The surface this nanobody covers is a patchwork of helix, strand and loop, where charged side chains lie among aliphatic and aromatic ones. It belongs to an alphaproteobacterial protein annotated as bifunctional 3-demethylubiquinone-9 3-methyltransferase/2-octaprenyl-6-hydroxy phenol methylase. All structures and outcomes here are computed, and none has been checked by experiment.

Target sequence: MRPVLHQSYGTCPVCGERTAFTSYTHWLRDDFLCEQCHSIPRERAFAWCLNTFVPDWRSKVLHECSPADRSISSVMRREAANYVGTQYWPDRKAGQFYDGYRCENLEQLTFEDETIDLHVHLDVLEHVNSPKACFEEMERTLRPGGKIIFTTPVAIDKAKTERRALYTESGVQHLFEPEYHGNPISDQGALVTFHYGADLSDLILAWAPSCAVTMVTPHRHDIGIRGDHREVFLVEKVGSPTPAVRKKTGWNSMKRALAKLSQRA

Starting nanobody: QVQLVESGGGLVQPGGSLRLSCAASGFTLDDDDMYWVRQAPGKGPEWLSHMSDDGDEIKYTDSVKGRFTISRDNAKNTLYLQMNSLKPDDTAVYYCVALDTTEDFDLYWGQGTQVTVSS

Modelled complex:
């Protein structure tokens, strides 16, 4: 019989049930579960922010990138009238549906300009190759007044964001020892490409200049939001981007540079 | 326009020394993380040394630790690699690489300088 180390009671913002939130460990981040739906603190923090700042989200055109098959992802899929869940498959055609998900790369979306009310994702940006490209595409596809709500690990005590790895045509370039986040389906997990620092909000403002950025860090015992990794980012498109020819950079320029290096070898 | 130009390569005998320079233009060296990377014939790139944008963190791969020293001169906007106790296995094209840490986090490569260590 394991002793309960942490427990509180209240209404779960994910499933809506009156419940206990219980952990048998001090690792609240992953182990402080709603006893009804098994949501974790960051999912409850996300759900609370969604309900609080976008209370009409059920009527919105809602895009979720890389949804789970549980917790708040299941709630949004079931309850949002205009839900689009996406997954990335590099060898499948973007914009087409496979296994009930639209194939999309967050770095280059096939959604039209100003067609999305709400982009959401939980713990995706630490695995992308270009967060700049992701925010440029989310900004482009958002309607004015539209929002991005997301979670990503962020080290608030670290002044600057750190790139850990880079995807290239010839494979992954590791700038530091490889780090993977746990994934119960994959032996390797998901590669961490970035450790975001305290500068992330400033980076987002530079990447999406028509947006405002707020980081909310709920701490609520009555809805089971405790422990590390509780930060939720709220990004709102408050103006239209300046009309201009948008320049695509990054992957193609990188491919050409790496091709030159390979040819000279 | 961002440009990195390496110099100081050449032919040297085993046990010898060389100092490589990388002149940067179009950006300030202390805005980016800087690397020295080499590529020997028929091999993939080897990332040798790293200096953080503020200069406080310096790292080396095991194969060059104790023999190679990365440094910079901010007034000249120039990065250096001092290479001592050179071995034939150090023969490669050496590249200066910048990682932007202020916006796009992309890599910018120089054109390289040849180092040949041969008896």
């Amino acid at each position: 019989m394991r002793p309960v180390l942490h427990q509180s009671y209240g209404t779960c913002p994910v499933c809506g049930e009156r419940t206990a939130f219980t952990s048998y460990t001090h690792w609240l981040r992953d182990d402080f579960l709603c006893e009804q739906c098994h949501s974790i603190p960051r999912e409850r923090a996300f759900a609370w922010c969604l309900n609080t700042f976008v209370p009409d989200w059920r009527s919105k055109v809602l895009h979720e990138c890389s949804p789970a098959d549980r917790s708040i992802s299941s709630v949004m899929r079931r309850e949002a009238a205009n839900y689009v869940g996406t997954q990335y498959w590099p060898d499948r055609k973007a914009g087409q549906f496979y296994d009930g998900y639209r194939c999309e790369n967050l770095e280059q979306l096939t959604f039209e300009d100003e067609t999305i009310d709400l982009h959401v994702h939980l713990d995706v940006l630490e695995h992308v190759n270009s967060p700049k490209a992701c925010f440029e595409e989310m900004e482009r596809t958002l309607r004015p007044g539209g929002k991005i709500i997301f979670t990503t690990p962020v080290a608030i005590d670290k002044a600057k964001t750190e790139r850990r790895a880079l995807y290239t045509e010839s494979g992954v370039q590791h700038l530091f020892e490889p780090e993977y986040h746990g994934n119960p389906i994959s032996d390797q997990g998901a590669l961490v490409t970035f450790h975001y620092g305290a500068d992330l909000s400033d980076l987002i403002l530079a990447w999406a200049p028509s947006c405002a950025v707020t980081m909310v860090t709920p701490h609520r015992h009555d809805i089971g939001i405790r422990g590390d990794h509780r930060e939720v980012f709220l990004v709102e498109k408050v103006g239209s981007p300046t009309p201009a020819v948008r320049k695509k950079t990054g992957w193609n320029s990188m491919k050409r540079a790496l091709a030159k290096l390979s040819q000279r070898a | 326009q961002v440009q990195l130009v390496e110099s100081g390569g050449g032919l040297v005998q085993p046990g010898g020394s060389l100092r490589l320079s990388c002149a940067a233009s179009g950006f300030t060296l202390d805005d980016d993380d800087m690397y020295w990377v080499r590529q020997a014939p028929g091999k993939g790139p080897e990332w040798l040394s790293h200096m953080s944008d503020d200069g406080d963190e310096i790292k080396y791969t095991d194969s060059v630790k104790g023999r190679f020293t990365i440094s910079r001169d901010n007034a000249k906007n120039t990065l250096y690699l001092q290479m001592n106790s050179l071995k034939p296995d150090d023969t490669a094209v050496y590249y200066c690489v910048a990682l932007d840490t202020t916006e796009d986090f992309d890599l910018y490569w120089g054109q390289g300088t040849q180092v040949t260590v041969s008896s």

Numbering is sequential along each chain rather than by an antibody scheme. Each variant is built on the running best and compared with it, beginning with the starting design.

## Variant 1

The p.Phe105Tyr+p.Leu107Asn variant is predicted to bind the target far less tightly than the running best. In the starting design, CDR3 residue Phe105 nestles among the target's Thr161, Arg163, Phe194, Leu203 and Trp207, and its backbone hydrogen-bonds to Arg163. Nearby, the binder's Leu107 rests on target Leu166. Both substitutions bring polar groups into largely nonpolar contacts, which may explain why the variant has no reliable placement on the target. The pair is dropped.

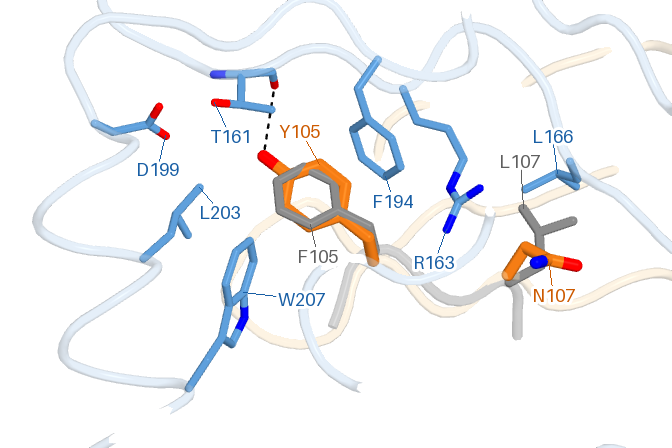
Close-up of p.Phe105Tyr+p.Leu107Asn near target Arg163, Leu166, Phe194 and Trp207, with old side chains gray, new ones orange and target residues blue. Only one of the repeated predictions is pictured each time, with dashes for its possible hydrogen bonds; the text counts only contacts that most of the models share.

## Variant 2

If we introduce p.Asp53Glu+p.Phe105Met, we expect much looser binding. Asp53 in CDR2 forms a salt bridge with target Lys160, and glutamate keeps that charge on a longer arm. Methionine keeps position 105 hydrophobic but trades a flat ring for a flexible chain, which may fill the pocket poorly. The complex is too uncertain to show new contacts, and the starting design stays.

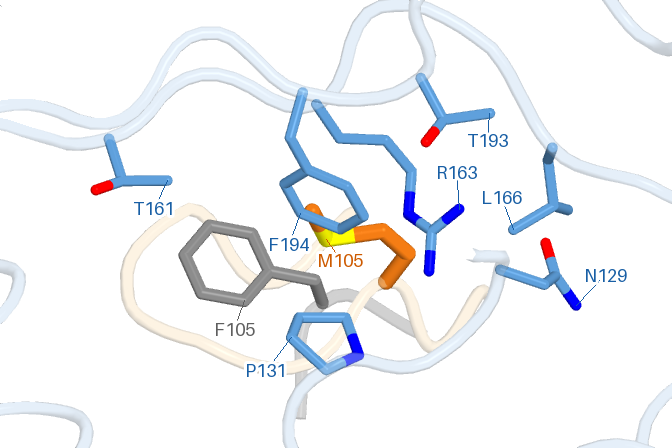
p.Phe105Met laid onto the earlier design's pose, near target Thr161, Arg163 and Phe194.

## Variant 3

Variant p.Lys59Val+p.Thr101Trp gives a large predicted loss of affinity. Lys59 in CDR2 only grazes target Phe176, while Thr101 in CDR3 hydrogen-bonds to target Lys160. Tryptophan removes a hydroxyl and adds considerable bulk, a plausible source of trouble, though the valine may contribute too. No dependable binding arrangement emerges, and neither substitution is kept.

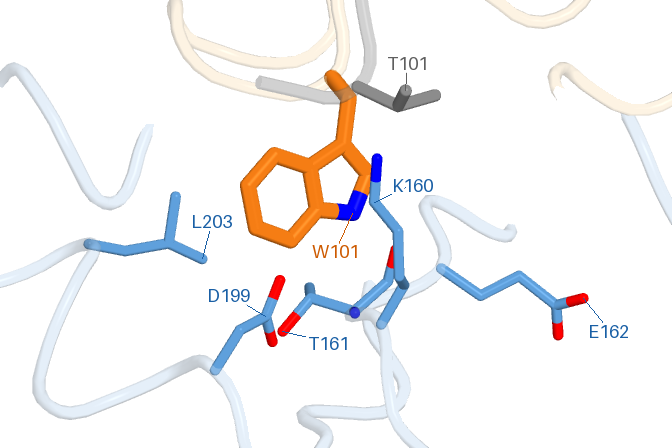
p.Thr101Trp laid onto the earlier design's pose, near target Lys160, Thr161 and Glu162.

## Variant 4

Owing to p.Leu99Asp+p.Asp106Glu, the modelled complex weakens sharply. In CDR3, Leu99 lies against target Arg163, and Asp106 merely brushes target Gly250 and Met254. An aspartate beside an arginine looks attractive, but the leucine may serve to cover the arginine's hydrocarbon stem, which a short, charged side chain does poorly. With the variant's position unresolved, that remains a guess. The starting design stands.

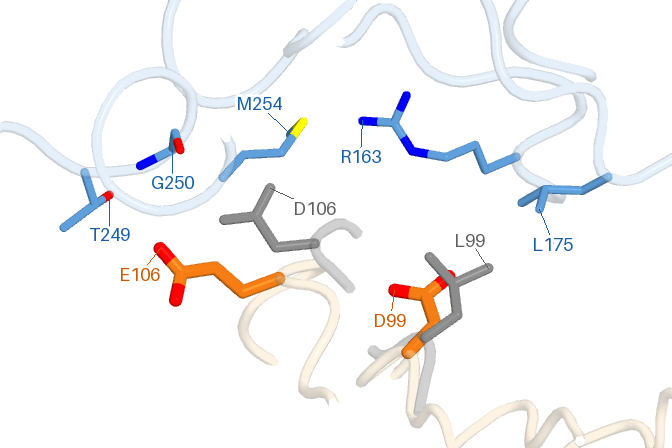
p.Leu99Asp+p.Asp106Glu laid onto the earlier design's pose, near target Arg163, Gly250 and Met254.

## Variant 5

Under p.Asp53Phe+p.Thr102Asp, interaction with the target is predicted to be favoured. Position 53 gives up its salt bridge to target Lys160, and the new ring lies against that lysine and Asn252. In CDR3, Thr102 had only skimmed target Lys160 and Leu203. Asp102 now takes over the salt bridge, and also contacts Asn252 and hydrogen-bonds to its backbone.

The binder shifts, losing the hydrogen bond from its Thr101 to Lys160. Its Tyr35, Trp47 and His50 gain contacts with target Leu175, His174 and Phe176, respectively. The substitutions seem complementary, one supplying the charge that the other removes, but neither can be credited alone. Both enter the running best.

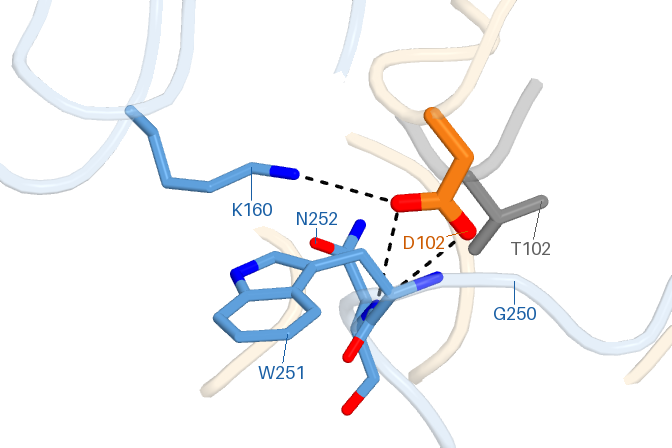
p.Thr102Asp with the old binder laid onto the new pose, near target Lys160, Trp251 and Asn252.

## Variant 6

I'd call p.Asp31Gly+p.Leu107His a heavy loser for predicted binding. Asp31 in CDR1 makes a salt bridge with target Arg256 and a backbone hydrogen bond to target Asn252. Glycine removes the charge and may loosen the loop, while histidine at 107 offers a polar ring to target Leu166. Either could account for the failure to settle on the target, and variant 5 remains the running best.

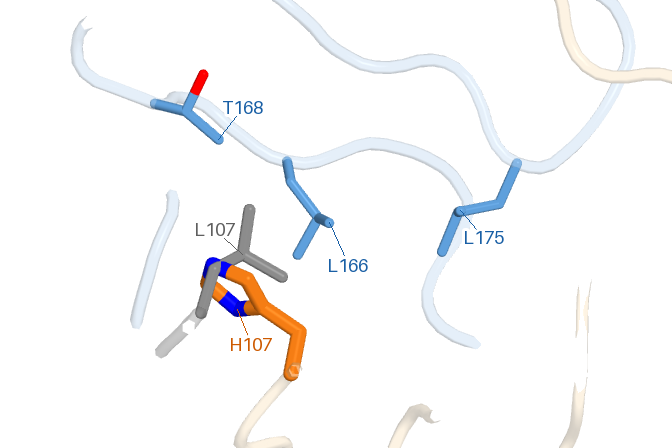
p.Leu107His near target Leu166, Thr168 and Leu175.

## Variant 7

The p.Tyr35Phe+p.Glu103Gly variant should, by the prediction, bind more tightly than the running best. CDR1 position 35 still sits against target Leu175 and Phe176, now without a hydroxyl, which probably suits these nonpolar neighbours. In CDR3, glycine forfeits the packing and salt bridge that Glu103 made with target Lys132, yet keeps the backbone hydrogen bond to target Trp207.

The binder shifts again, and its Asp102 reaches target Lys248. Glycine's flexibility may help the loop adjust, and the Lys132 salt bridge appears dispensable in this combination. Both substitutions are carried forward.

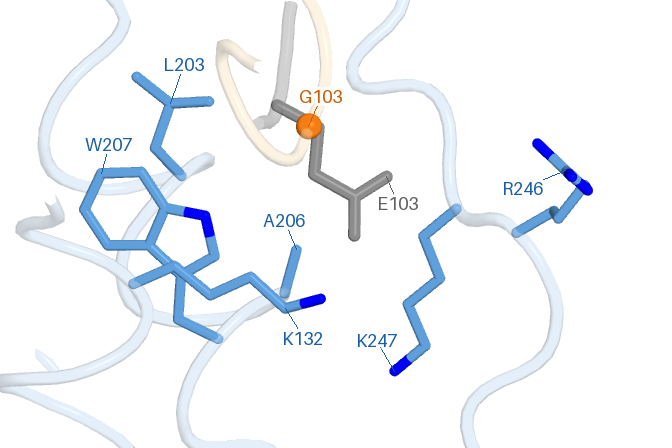
p.Glu103Gly near target Lys132, Leu203 and Trp207.

## Variant 8

With p.Asp56Glu+p.Asp100Tyr introduced, we expect looser binding. CDR2 position 56 has no consistent target contact before or after. In CDR3, Asp100 forms a salt bridge with target Lys248, whereas the tyrosine leans on target Lys255 instead.

As the binder moves, its Asp104 gains a hydrogen bond to target Ser130. However, its Asp31 loses the backbone bond to Asn252, and its Phe53 comes away from Asn252 and Lys255. The tyrosine is the likelier cause, since it removes a charge pair and may displace neighbours along this helix. Variant 7 stays.

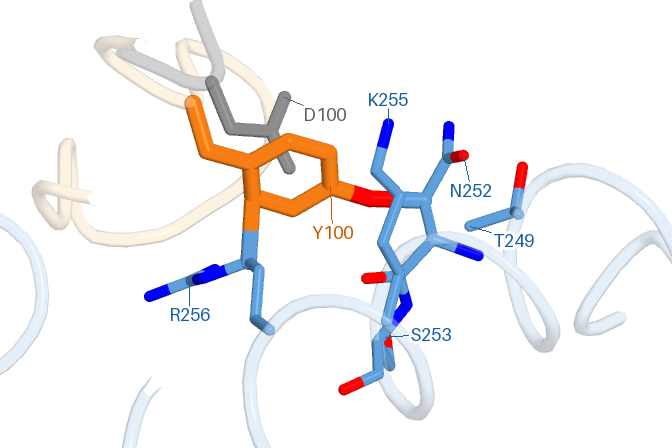
p.Asp100Tyr with the old binder laid onto the new pose, near target Asn252, Lys255 and Arg256.

## Variant 9

Variant p.Asp54Gln+p.Leu107Trp brings a steep predicted drop in affinity. Asp54 in CDR2 has only a glancing contact with target Lys255, though glutamine would give up any electrostatic attraction to it. Tryptophan at 107 is hydrophobic but may be too large for the space beside target Leu166. No trustworthy complex is available to test either idea, and both substitutions are discarded.

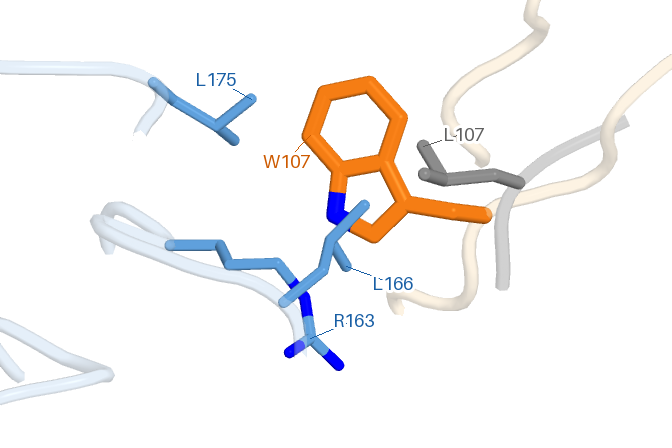
p.Leu107Trp near target Arg163, Leu166 and Leu175.

## Variant 10

With p.Phe35His+p.Phe105Val, the computed complex weakens greatly, and the binder's placement becomes uncertain. Histidine makes the ring facing target Leu175 and Phe176 smaller and more polar. Valine is probably too short to span the pocket that Phe105 fills between target Arg163, Phe194 and Trp207. Two aromatic contacts are altered at once, so the cost cannot be divided between them. The running best is unchanged.

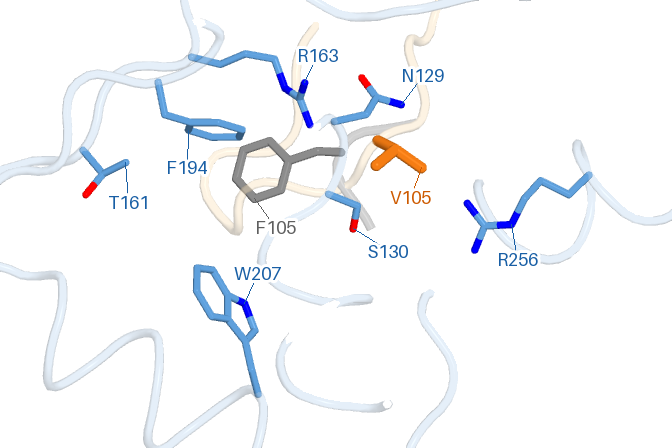
p.Phe105Val near target Thr161, Arg163, Phe194 and Trp207.

## Variant 11

Under p.Asp30Asn+p.Phe105Tyr, the predicted interaction is strongly disfavoured. In CDR1, Asp30 had no lasting target contact, while Asn30 touches target Arg256 and makes a backbone hydrogen bond to it. Tyr105 retains its backbone bond to target Arg163 and its packing against Arg163 and Phe194, but loses Thr161, Leu203 and Trp207. The salt bridge from binder Asp102 to target Lys160 also disappears.

These losses suggest that the extra hydroxyl keeps the ring from seating fully and disturbs the rest of CDR3. Neither substitution is retained.

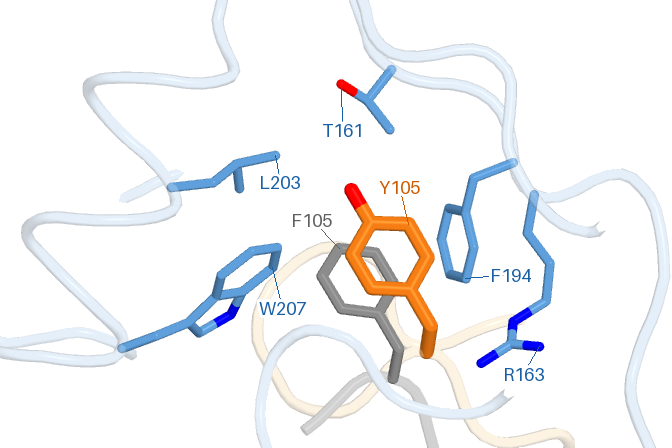
p.Phe105Tyr near target Thr161, Arg163, Phe194, Leu203 and Trp207.

## Variant 12

I'd call p.Asp30Glu+p.Leu107Val a winner for predicted binding. Glu30 reaches target Arg256 and lies against it, a contact the shorter aspartate did not hold, although no salt bridge appears. Val107 preserves leucine's contact with target Leu166. Given the results with asparagine, histidine and tryptophan, this position seems to suit a compact aliphatic group. The benefit could come from either substitution, and both join the running best.

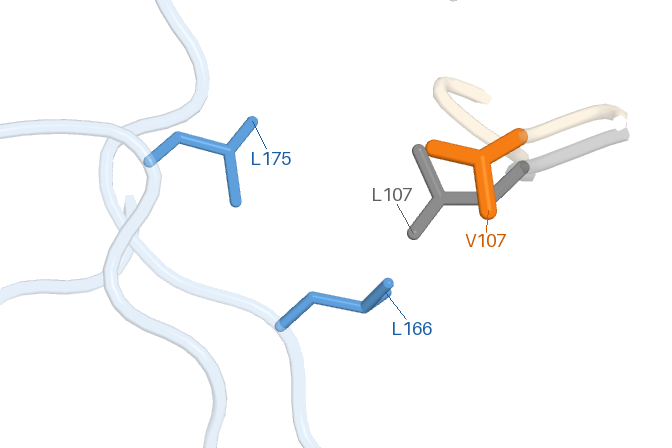
p.Leu107Val near target Leu166 and Leu175.

## Variant 13

The p.Lys59Met+p.Phe105Tyr variant is expected to bind much less tightly than the running best. By now, binder Lys59 forms a salt bridge with target Glu162 and lies along target Phe176. Methionine could mimic the packing but not the charge, and tyrosine again adds a hydroxyl to the Phe105 pocket. The binder cannot be placed with confidence. Tyr105 has now fared badly with three different partners, which makes it a strong suspect. Variant 12 stays.

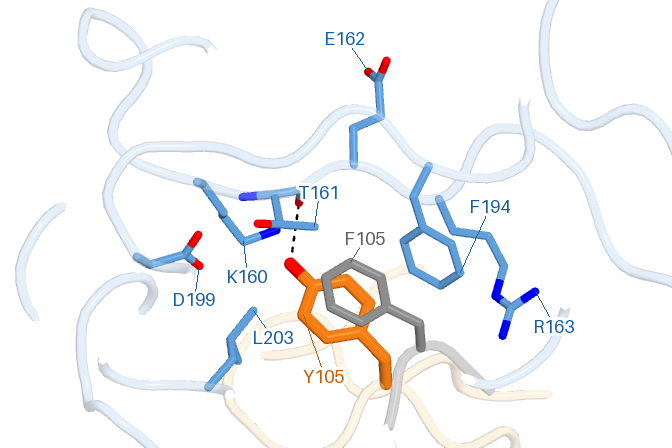
p.Phe105Tyr near target Thr161, Arg163, Phe194 and Leu203.

## Variant 14

If we introduce p.Phe35Tyr+p.Asp56Ser, the prediction is far looser binding. Phe35 sits against target Leu175 and Phe176, whereas the restored tyrosine only grazes Leu175. Ser56 loses the faint contact that Asp56 had with target Lys255. Binder Glu30 gains a backbone hydrogen bond to target Arg256, but Trp47 parts from target His174, His50 from Phe176, and Lys59 from Glu162.

The losses cluster around position 35, suggesting that the hydroxyl fits poorly in the present arrangement, although the earlier one accommodated it. The serine's share is unknown, and the pair is dropped.

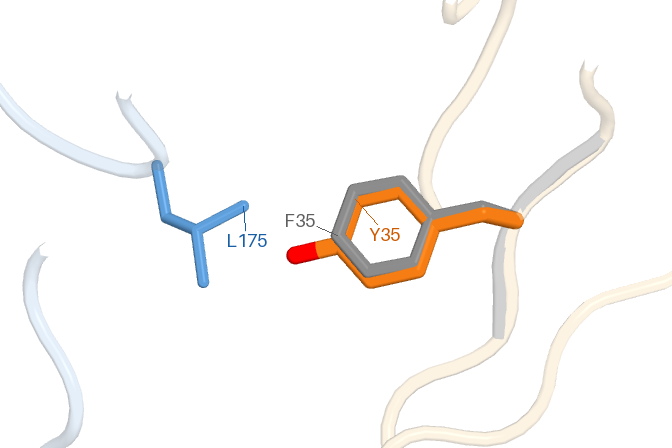
p.Phe35Tyr with the old binder laid onto the new pose, near target Leu175.

## What the target asks of a binder

The best design overall is variant 12, which differs from the start by p.Asp30Glu+p.Tyr35Phe+p.Asp53Phe+p.Thr102Asp+p.Glu103Gly+p.Leu107Val. Its interface is modelled with confidence, and its predicted binding is far better than the starting design's.

Final nanobody: QVQLVESGGGLVQPGGSLRLSCAASGFTLEDDDMFWVRQAPGKGPEWLSHMSFDGDEIKYTDSVKGRFTISRDNAKNTLYLQMNSLKPDDTAVYYCVALDTDGDFDVYWGQGTQVTVSS

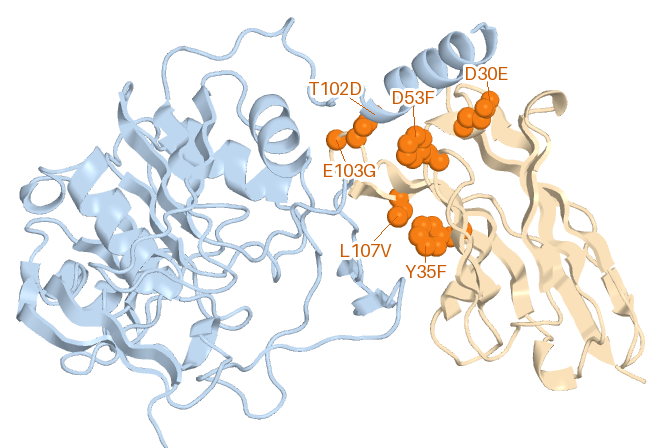
The whole final complex, with the target pale blue, the binder pale orange and the side chains that differ from the start as orange spheres.

The predictions favour phenylalanine at binder position 105, in the pocket formed by target Thr161, Arg163, Phe194, Leu203 and Trp207. Beside it, they favour Leu99 against target Arg163 and valine or leucine at 107 against target Leu166. A second patch, target Gln173 to Phe176, is covered by binder Phe35, Pro45, Trp47 and His50, with Lys59 also pairing with target Glu162.

Toward the target's basic residues, the predictions favour well-placed acids. Binder Asp102 pairs with Lys160 and hydrogen-bonds to Thr249 and the backbones of Trp251 and Asn252. Binder Asp100, Asp54 and Asp31 pair with Lys248, Lys255 and Arg256, respectively. Binder Glu30 and Phe53 add packing on this side, and glycine suffices at 103, where the backbone bonds to target Trp207.

Because every substitution is tested in a pair, the cautions are inferences. The predictions argue against tyrosine, methionine or valine at 105, polar groups at 35, polar or bulky residues at 107, charge at 99 and a large ring at 100 or 101. They also discourage removing a salt bridge, although losing the one to Lys132 is tolerated and the one to Lys160 can be handed to another binder residue.